# Substitutions in a minibinder directed at the 5-oxoprolinase subunit PxpB

The target is PxpB from Alphaproteobacteria: MNRRISYNLTEFGEHGWLAQVKSANDLVAAALFVNAVAGALRHLPGINDAVAGVDSVVLRFDPAVMAASAARKCFEDTLNNTSLTLTPPQRRIDIPVCYGGEYGPDLESLSKRLSFTNDDIIKKHASASYRVLTIGFAPGFMYLGPLDPALHVERLETPRVRVPAGSVGIAGAMTGVYSLSSPGGWRIIGRTPRKLFNPDNDDPFTFSPGDEIRFSPIDEDRFHAMEQGEQ

The starting design is a 78-residue minibinder: MTKEEIIEAFEEFLAEIESFKPEFGEKFGGKNKKNIIESILSKFKLDWKEEFPGSEDEELLEEVVEIMKDELIKAFDD

Structure prediction before any mutation:
Amino acid sequence: MNRRISYNLTEFGEHGWLAQVKSANDLVAAALFVNAVAGALRHLPGINDAVAGVDSVVLRFDPAVMAASAARKCFEDTLNNTSLTLTPPQRRIDIPVCYGGEYGPDLESLSKRLSFTNDDIIKKHASASYRVLTIGFAPGFMYLGPLDPALHVERLETPRVRVPAGSVGIAGAMTGVYSLSSPGGWRIIGRTPRKLFNPDNDDPFTFSPGDEIRFSPIDEDRFHAMEQGEQ
Amino acid sequence: MTKEEIIEAFEEFLAEIESFKPEFGEKFGGKNKKNIIESILSKFKLDWKEEFPGSEDEELLEEVVEIMKDELIKAFDD
Repeated sequence: MNRRISYNLTEFGEHGWLAQVKSANDLVAAALFVNAVAGALRHLPGINDAVAGVDSVVLRFDPAVMAASAARKCFEDTLNNTSLTLTPPQRRIDIPVCYGGEYGPDLESLSKRLSFTNDDIIKKHASASYRVLTIGFAPGFMYLGPLDPALHVERLETPRVRVPAGSVGIAGAMTGVYSLSSPGGWRIIGRTPRKLFNPDNDDPFTFSPGDEIRFSPIDEDRFHAMEQGEQ
Repeated sequence: MTKEEIIEAFEEFLAEIESFKPEFGEKFGGKNKKNIIESILSKFKLDWKEEFPGSEDEELLEEVVEIMKDELIKAFDD
């Protein structure tokens, strides 16, 4: 019964198809599934690219090699034949976070919105283990889940023009970490002093879909010590 | 955010990631410059709905995508 995922398939751009997963009760399963589908598609002849979001996957095909209907069939076959088996995480990454104040400007309003104390929100957020769902276009943005349902909240009505690098946010069933400064609409509850992007490494972003993430609360003194790096 | 503020923010953001483009392209599986750019743009379109309230504004999204495409073409031509 649960070996087959429900999806909608629509056109995407000039030579592409978009598959949107419909039954996303298990956010991690959906994310790992779409990532696996994208991986399988990338190696097929006539496929220019396959890119996964949190619960969607885009296929781009070469029209000189295959017709749109053939690409759709290939996509459907891959979607229908890919297993929903959850794989265990290969590694665990601990991320220190200073919550609230200037580091988490939305924590106080979130406390009022959800009727939890700041400390209750911090405990709920930091006590969970998260899986990396996908890596964002904003290079190295980590989409993480599942977020405790008690913390589910809509994005900001008016997004921020600039969210500081290291900011930790929540939106819907997800939490996430901004690796670089960028615009964003997530509610920001904390910030990590850890440098998440290392351009001198072979893998500049040291995490991948499926990795396990945990957050460790730190105070402001610790944040500044770590921000200086050598202390 | 106004349309102009969104565009400006993404222009600044693209300037920050310019030094990352070889590693960035590998993450999105492109085979040549054009394919890498299209991979980056495809990922951006998927992420747009997750990042911005009102992600249904298709006209704004397409305008931002064209600006990004132009900036990426310039970056890869260097």

The site combines target strands bearing D49, V51 and R60 with loops bearing F137, P159 and P183. The binder faces it mainly through the first two of its three helices. All structures and effects described here come from computational prediction, not measurement. Each round modifies the working design, the best sequence up to that point.

## Round 1: E to D at position 23, N to D at 35, I to Y at 40, E to K at 50

These substitutions are predicted to hurt binding. On helix 2, binder K50 forms a salt bridge with target D55 but gives up packing against V54 and Y143. Binder D35 loses the asparagine's hydrogen bonds to target N48 and R60, while binder Y40 only grazes target F137. These losses plausibly outweigh the improved charge pairing.

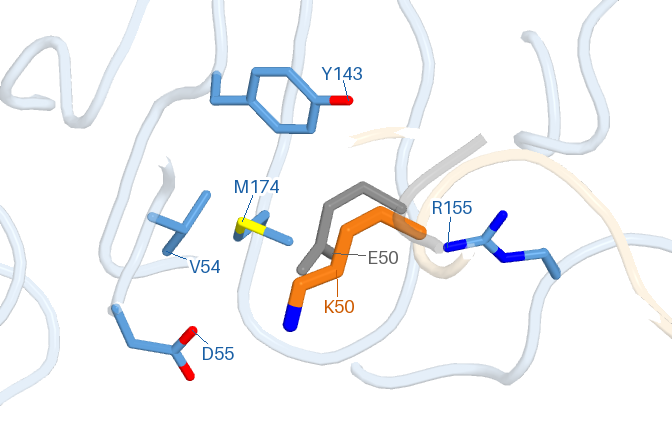
E to K at position 50 near target D55 and Y143, with the old side chain gray, the new one orange and target residues blue. Each close-up shows one of several predicted models, with close polar atoms joined by dashes; only those that persist from model to model count as bonds in the text.

## Round 2: M to D at position 1, F to M at 20, S to W at 42, D to Y at 47

With these substitutions, predicted binding falls sharply. The variant cannot be placed reliably, so its contacts offer no explanation. In the starting design, binder D47 hydrogen-bonds to the backbone of target F137 and binder S42 lies beside the target strands; two bulky rings may not fit there.

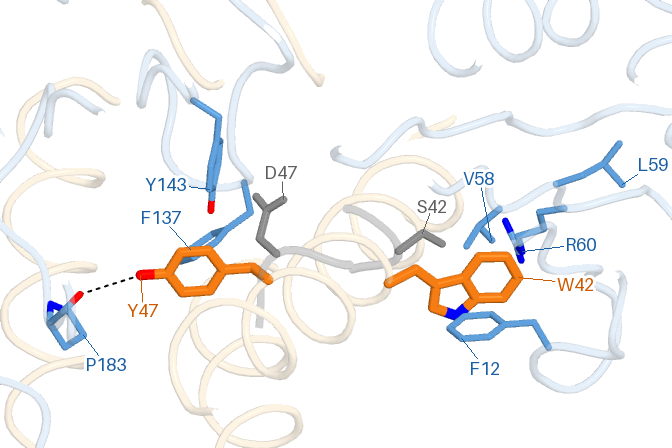
S to W at position 42 and D to Y at 47, with target F12, V58, F137 and Y143.

## Round 3: F to L at position 20, E to M at 23, F to V at 24

Against the working design, modelled binding is a tie, and the starting sequence stays. On helix 1, L20 trades the phenylalanine's contacts with target L180, F197 and P199 for P139, which binder V24 no longer reaches. Binder M23 settles against target P139 and F205, perhaps compensating for the two lost rings.

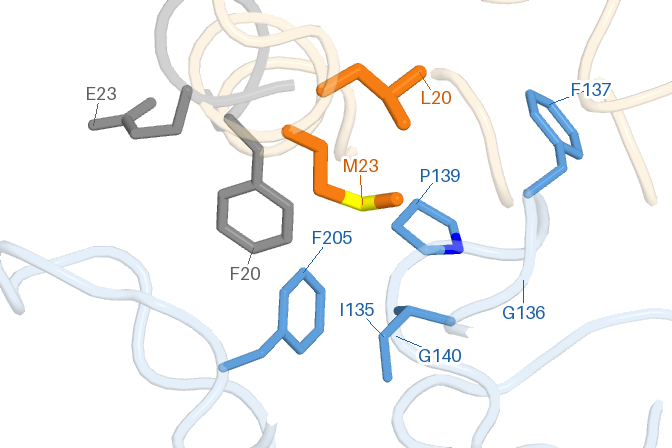
F to L at position 20 and E to M at 23 near target P139 and F205, with the old binder overlaid on the new pose.

## Round 4: E to Y at position 23, E to L at 50

This pair helps predicted binding and enters the working design. Binder Y23 rests against target F205, where the glutamate met P204. Binder L50 preserves packing with target V54 and Y143 and backbone hydrogen bonds to R155 and W186, while removing a negative charge beside target D55. Better packing, reduced repulsion or both could account for the gain.

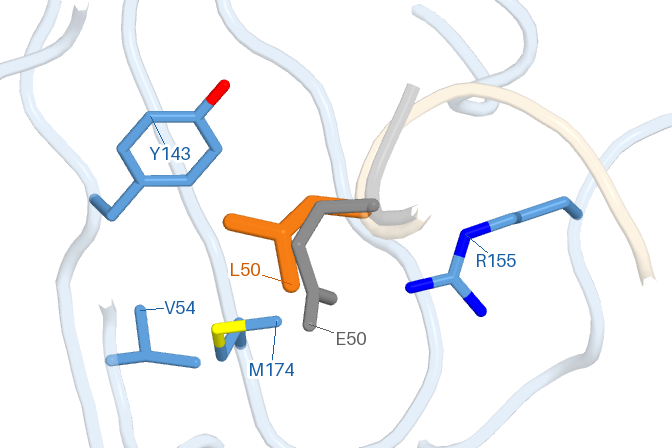
E to L at position 50, with target V54, Y143, R155 and M174.

## Round 5: I to Y at position 6, F to Y at 10, E to Q at 51, M to L at 68

Once these are made, computed binding rises, and all four are carried forward. Binder Y6 reaches target P159, where isoleucine had no stable partner; aromatic rings often stack well on proline. Binder Q51 retains a hydrogen bond to target Y178, and binder Y10 and L68 still meet target P183 and F137, respectively. No single contribution is isolated.

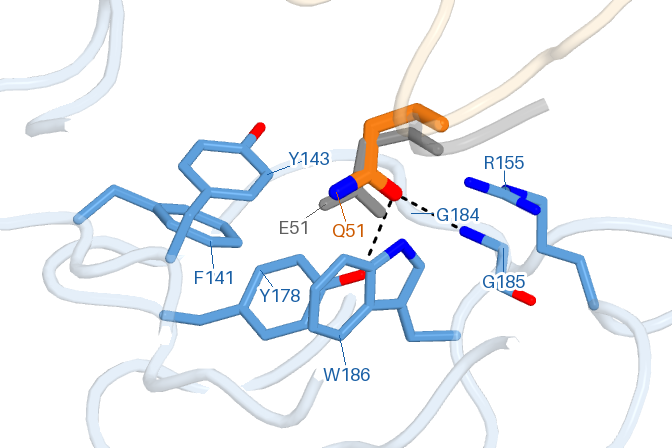
E to Q at position 51, with target Y178, G185 and W186.

## Round 6: F to L at position 20, F to W at 24, F to W at 44, Q to E at 51

Here the predicted advantage lies with the working design. Binder L20 loses target F137 and L180, and binder W24 only brushes F137, although W44 still meets it. Binder E51 hydrogen-bonds to target Y143 in place of Y178. A looser enclosure of target F137 is one possible cause.

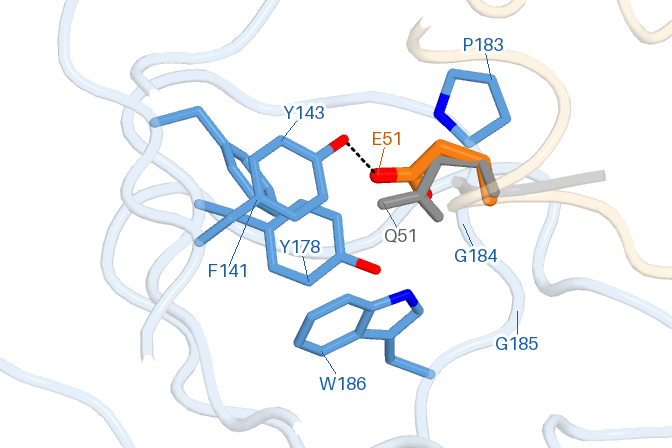
Q to E at position 51, with target Y143, Y178 and W186.

## Round 7: L to F at position 14, S to I at 42, D to L at 47, S to E at 55

This set is neutral for predicted binding and is not retained. Binder I42 lies against target F12, V51, V58 and R60, which serine scarcely reached. Binder L47, however, cannot make the aspartate's hydrogen bond to the target F137 backbone. Added nonpolar contact may offset the lost bond.

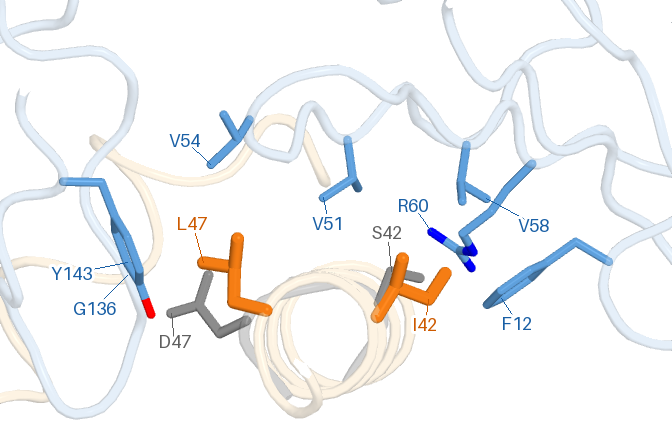
D to L at position 47 and S to I at 42, with target F12, V51, V58 and Y143.

## Round 8: F to M at position 13, I to L at 17, P to D at 53

With these substitutions, expected binding holds level, leaving the working design unchanged. Binder M13 keeps target F137 and S182 and exchanges P183 for L180, suggesting that a flexible hydrophobe can serve here. Binder L17 loosens against target F137, while D53 in the binder loop makes firmer contact with target R155.

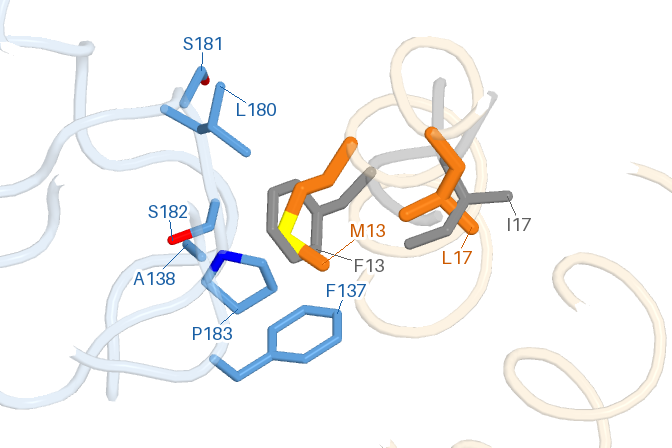
F to M at position 13 and I to L at 17, with target F137, L180 and S182.

## Round 9: Y to R at position 23, K to R at 43, F to W at 44

The working design has a large predicted advantage over this variant, whose pose shifts. Binder K43 hydrogen-bonds to target T134 and the backbones of A52 and I135; arginine abandons these to pair with target D49, close to the like charge of target R42. Binder R23 also loses the tyrosine's contacts with target I135, G136, P139 and F205. Releasing both holds on one loop probably explains the severity.

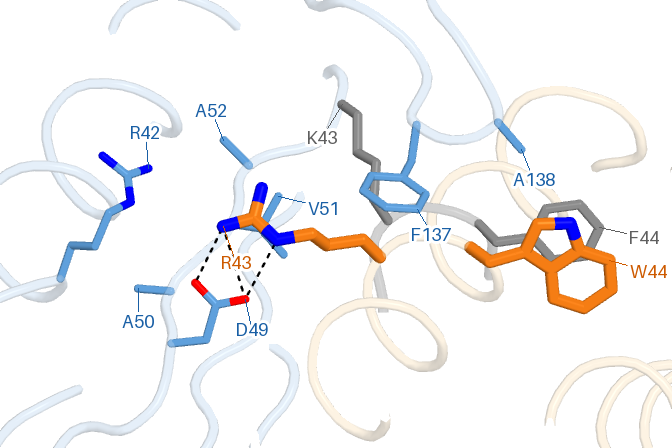
K to R at position 43 and F to W at 44, with target R42, D49, F137 and A138.

## Round 10: M to P at position 1, L to F at 14, S to E at 55

These substitutions improve modelled binding and join the working design. Binder P1 adds target T158 to the existing V161 contact. Binder F14 meets target F137 as leucine did, and binder E55 has no stable target partner. The latter two also appeared in the neutral round 7, but in different company, so proline cannot take sole credit.

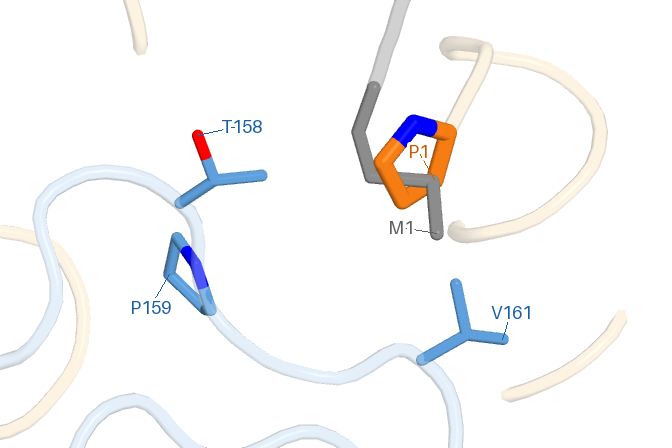
M to P at position 1, with target T158, P159 and V161.

## Round 11: P to A at position 1, Y to I at 23, D to S at 47, K to E at 49

Making these substitutions lowers predicted binding. Binder I23 still reaches target F205 but lacks the tyrosine's hydrogen bond to the G136 backbone. The shorter binder S47 loses the bond to the target F137 backbone, and binder A1 only skims target V161. Nonpolar contact alone seems insufficient to make up these losses.

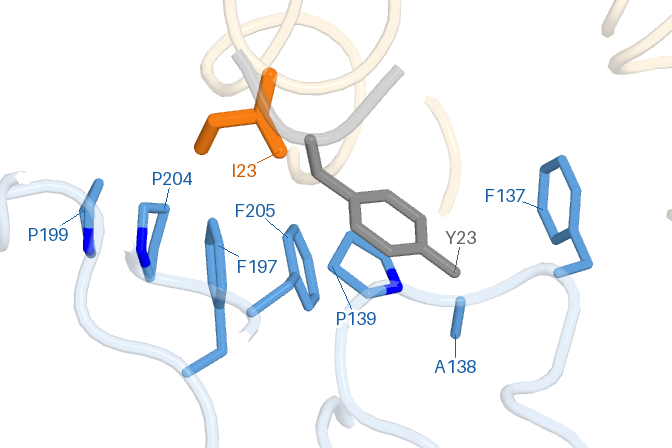
Y to I at position 23, with target P139, F197, P204 and F205.

## Round 12: Y to E at position 23, F to A at 44, L to I at 50

Computed binding favors the working design by a wide margin. Binder E23 keeps none of the tyrosine's target contacts. Binder A44 still touches target F137 with much less surface, while binder I50 retains target Y143 and adds V54 and M174. Removal of the two aromatic rings is the likelier cause.

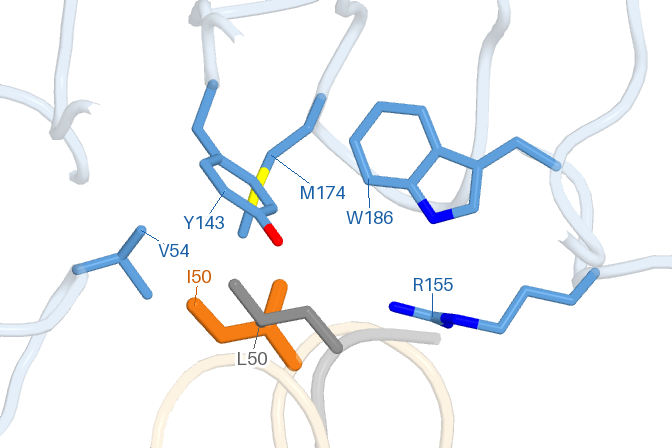
L to I at position 50, with target V54, Y143 and M174.

## Round 13: E to Y at position 8, I to L at 17, K to R at 31, N to W at 35

This combination is expected to weaken binding. Binder R31 gains a salt bridge with target D49, but binder W35 forfeits the hydrogen bonds to target R60, and binder L17 leaves target F137. The salt bridge between binder E12 and target R162 also disappears, so the cost may be spread across both helices.

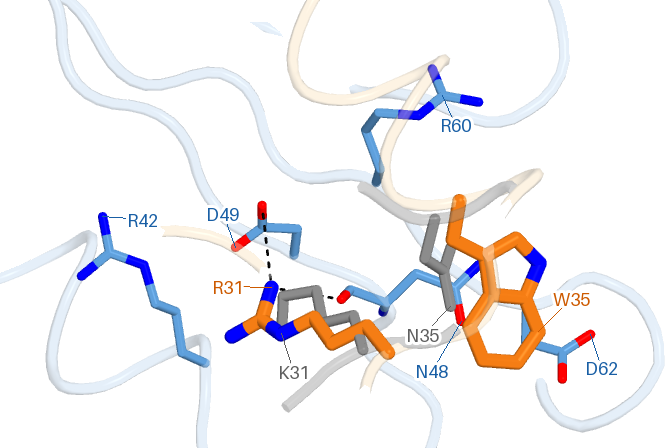
K to R at position 31 and N to W at 35, with target N48, D49 and R60.

## Round 14: N to S at position 35, K to R at 43, F to W at 44, F to W at 52

With these four in place, modelled binding declines. Binder S35 preserves the bonds to target R60. Binder R43 this time keeps target T134 and I135, but again misses the A52 backbone. Binder W52 loses target P183, and binder F13 and F14 lose target F137, possibly because the larger side chains disturb the fit.

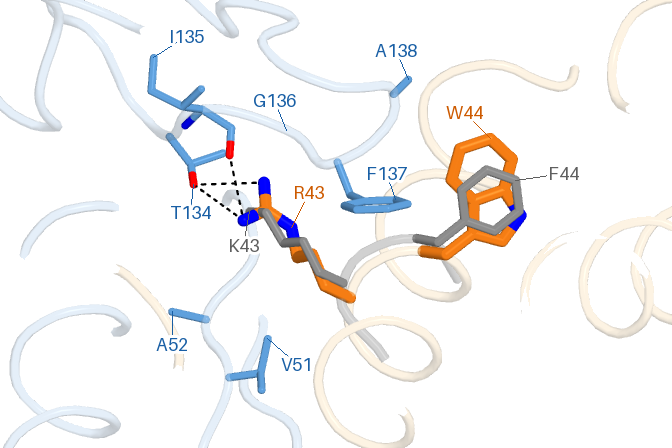
K to R at position 43 and F to W at 44, with target A52, T134, I135 and F137.

## Round 15: E to L at position 8, I to T at 17

The predicted advantage again goes to the working design. Binder E8 only grazed target R162, and leucine finds no lasting contact. The smaller, polar binder T17 scarcely reaches target F137, against which isoleucine packed. This suggests a preference for a hydrophobe at 17, although position 8 may contribute.

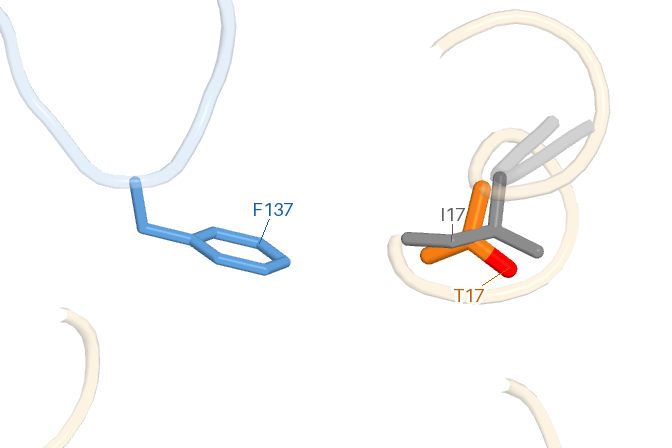
I to T at position 17, with target F137.

## Round 16: S to T at position 42, P to D at 53

This pair makes little difference to predicted binding and is not adopted. Binder T42, with its extra methyl group, engages target F12, V51 and V58, but binder L46 loses target V51. Binder D53, like proline, remains marginal. Contact appears to be merely redistributed.

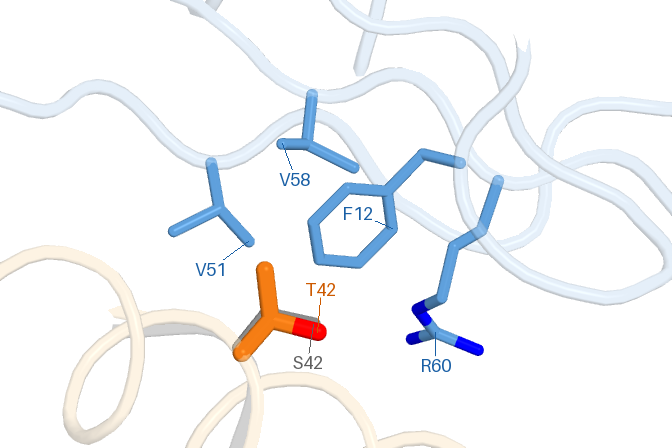
S to T at position 42, with target F12, V51, V58 and R60.

## The resulting design and the preferences of the site

The best design overall is that of round 10: PTKEEYIEAYEEFFAEIESFKPYFGEKFGGKNKKNIIESILSKFKLDWKLQFPGEEDEELLEEVVEILKDELIKAFDD

It combines the substitutions of rounds 4, 5 and 10, has a confidently modelled interface, and is predicted to bind far better than the starting design.

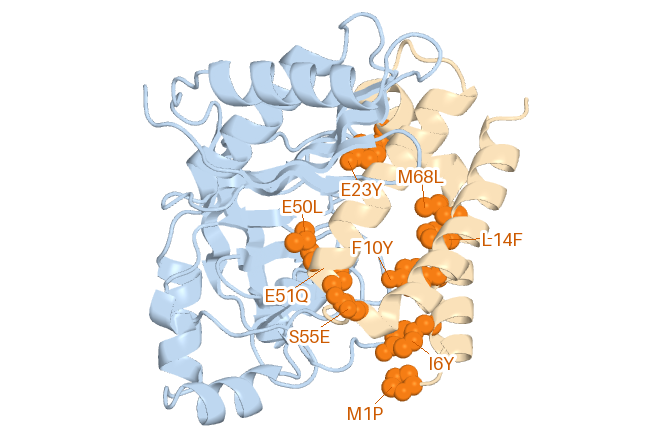
The final complex, with the target pale blue, the binder pale orange and side chains that differ from the start as orange spheres.

Because substitutions were always grouped, preferences at single positions remain inferences. The predictions favor a hydrophobic enclosure of target F137, built from binder F13, F14, I17, F20, F24, I40, F44 and L68. Around it, binder Y23, K43 and D47 hydrogen-bond to the target backbone from I135 to F137. On one flank, binder position 35 suits a small polar residue that bonds to target R60. On the other, the favored design places uncharged L50 and Q51 near target Y143 and Y178, and P1 and Y6 along target T158 to V161.

Binder positions 42 and 53 tolerate modest changes without evident gain. The predictions disfavor combinations that put a charged residue at 23, arginine at 43, tryptophan or alanine at 44, or threonine at 17, and new salt bridges do not rescue variants that surrender packing and hydrogen bonds.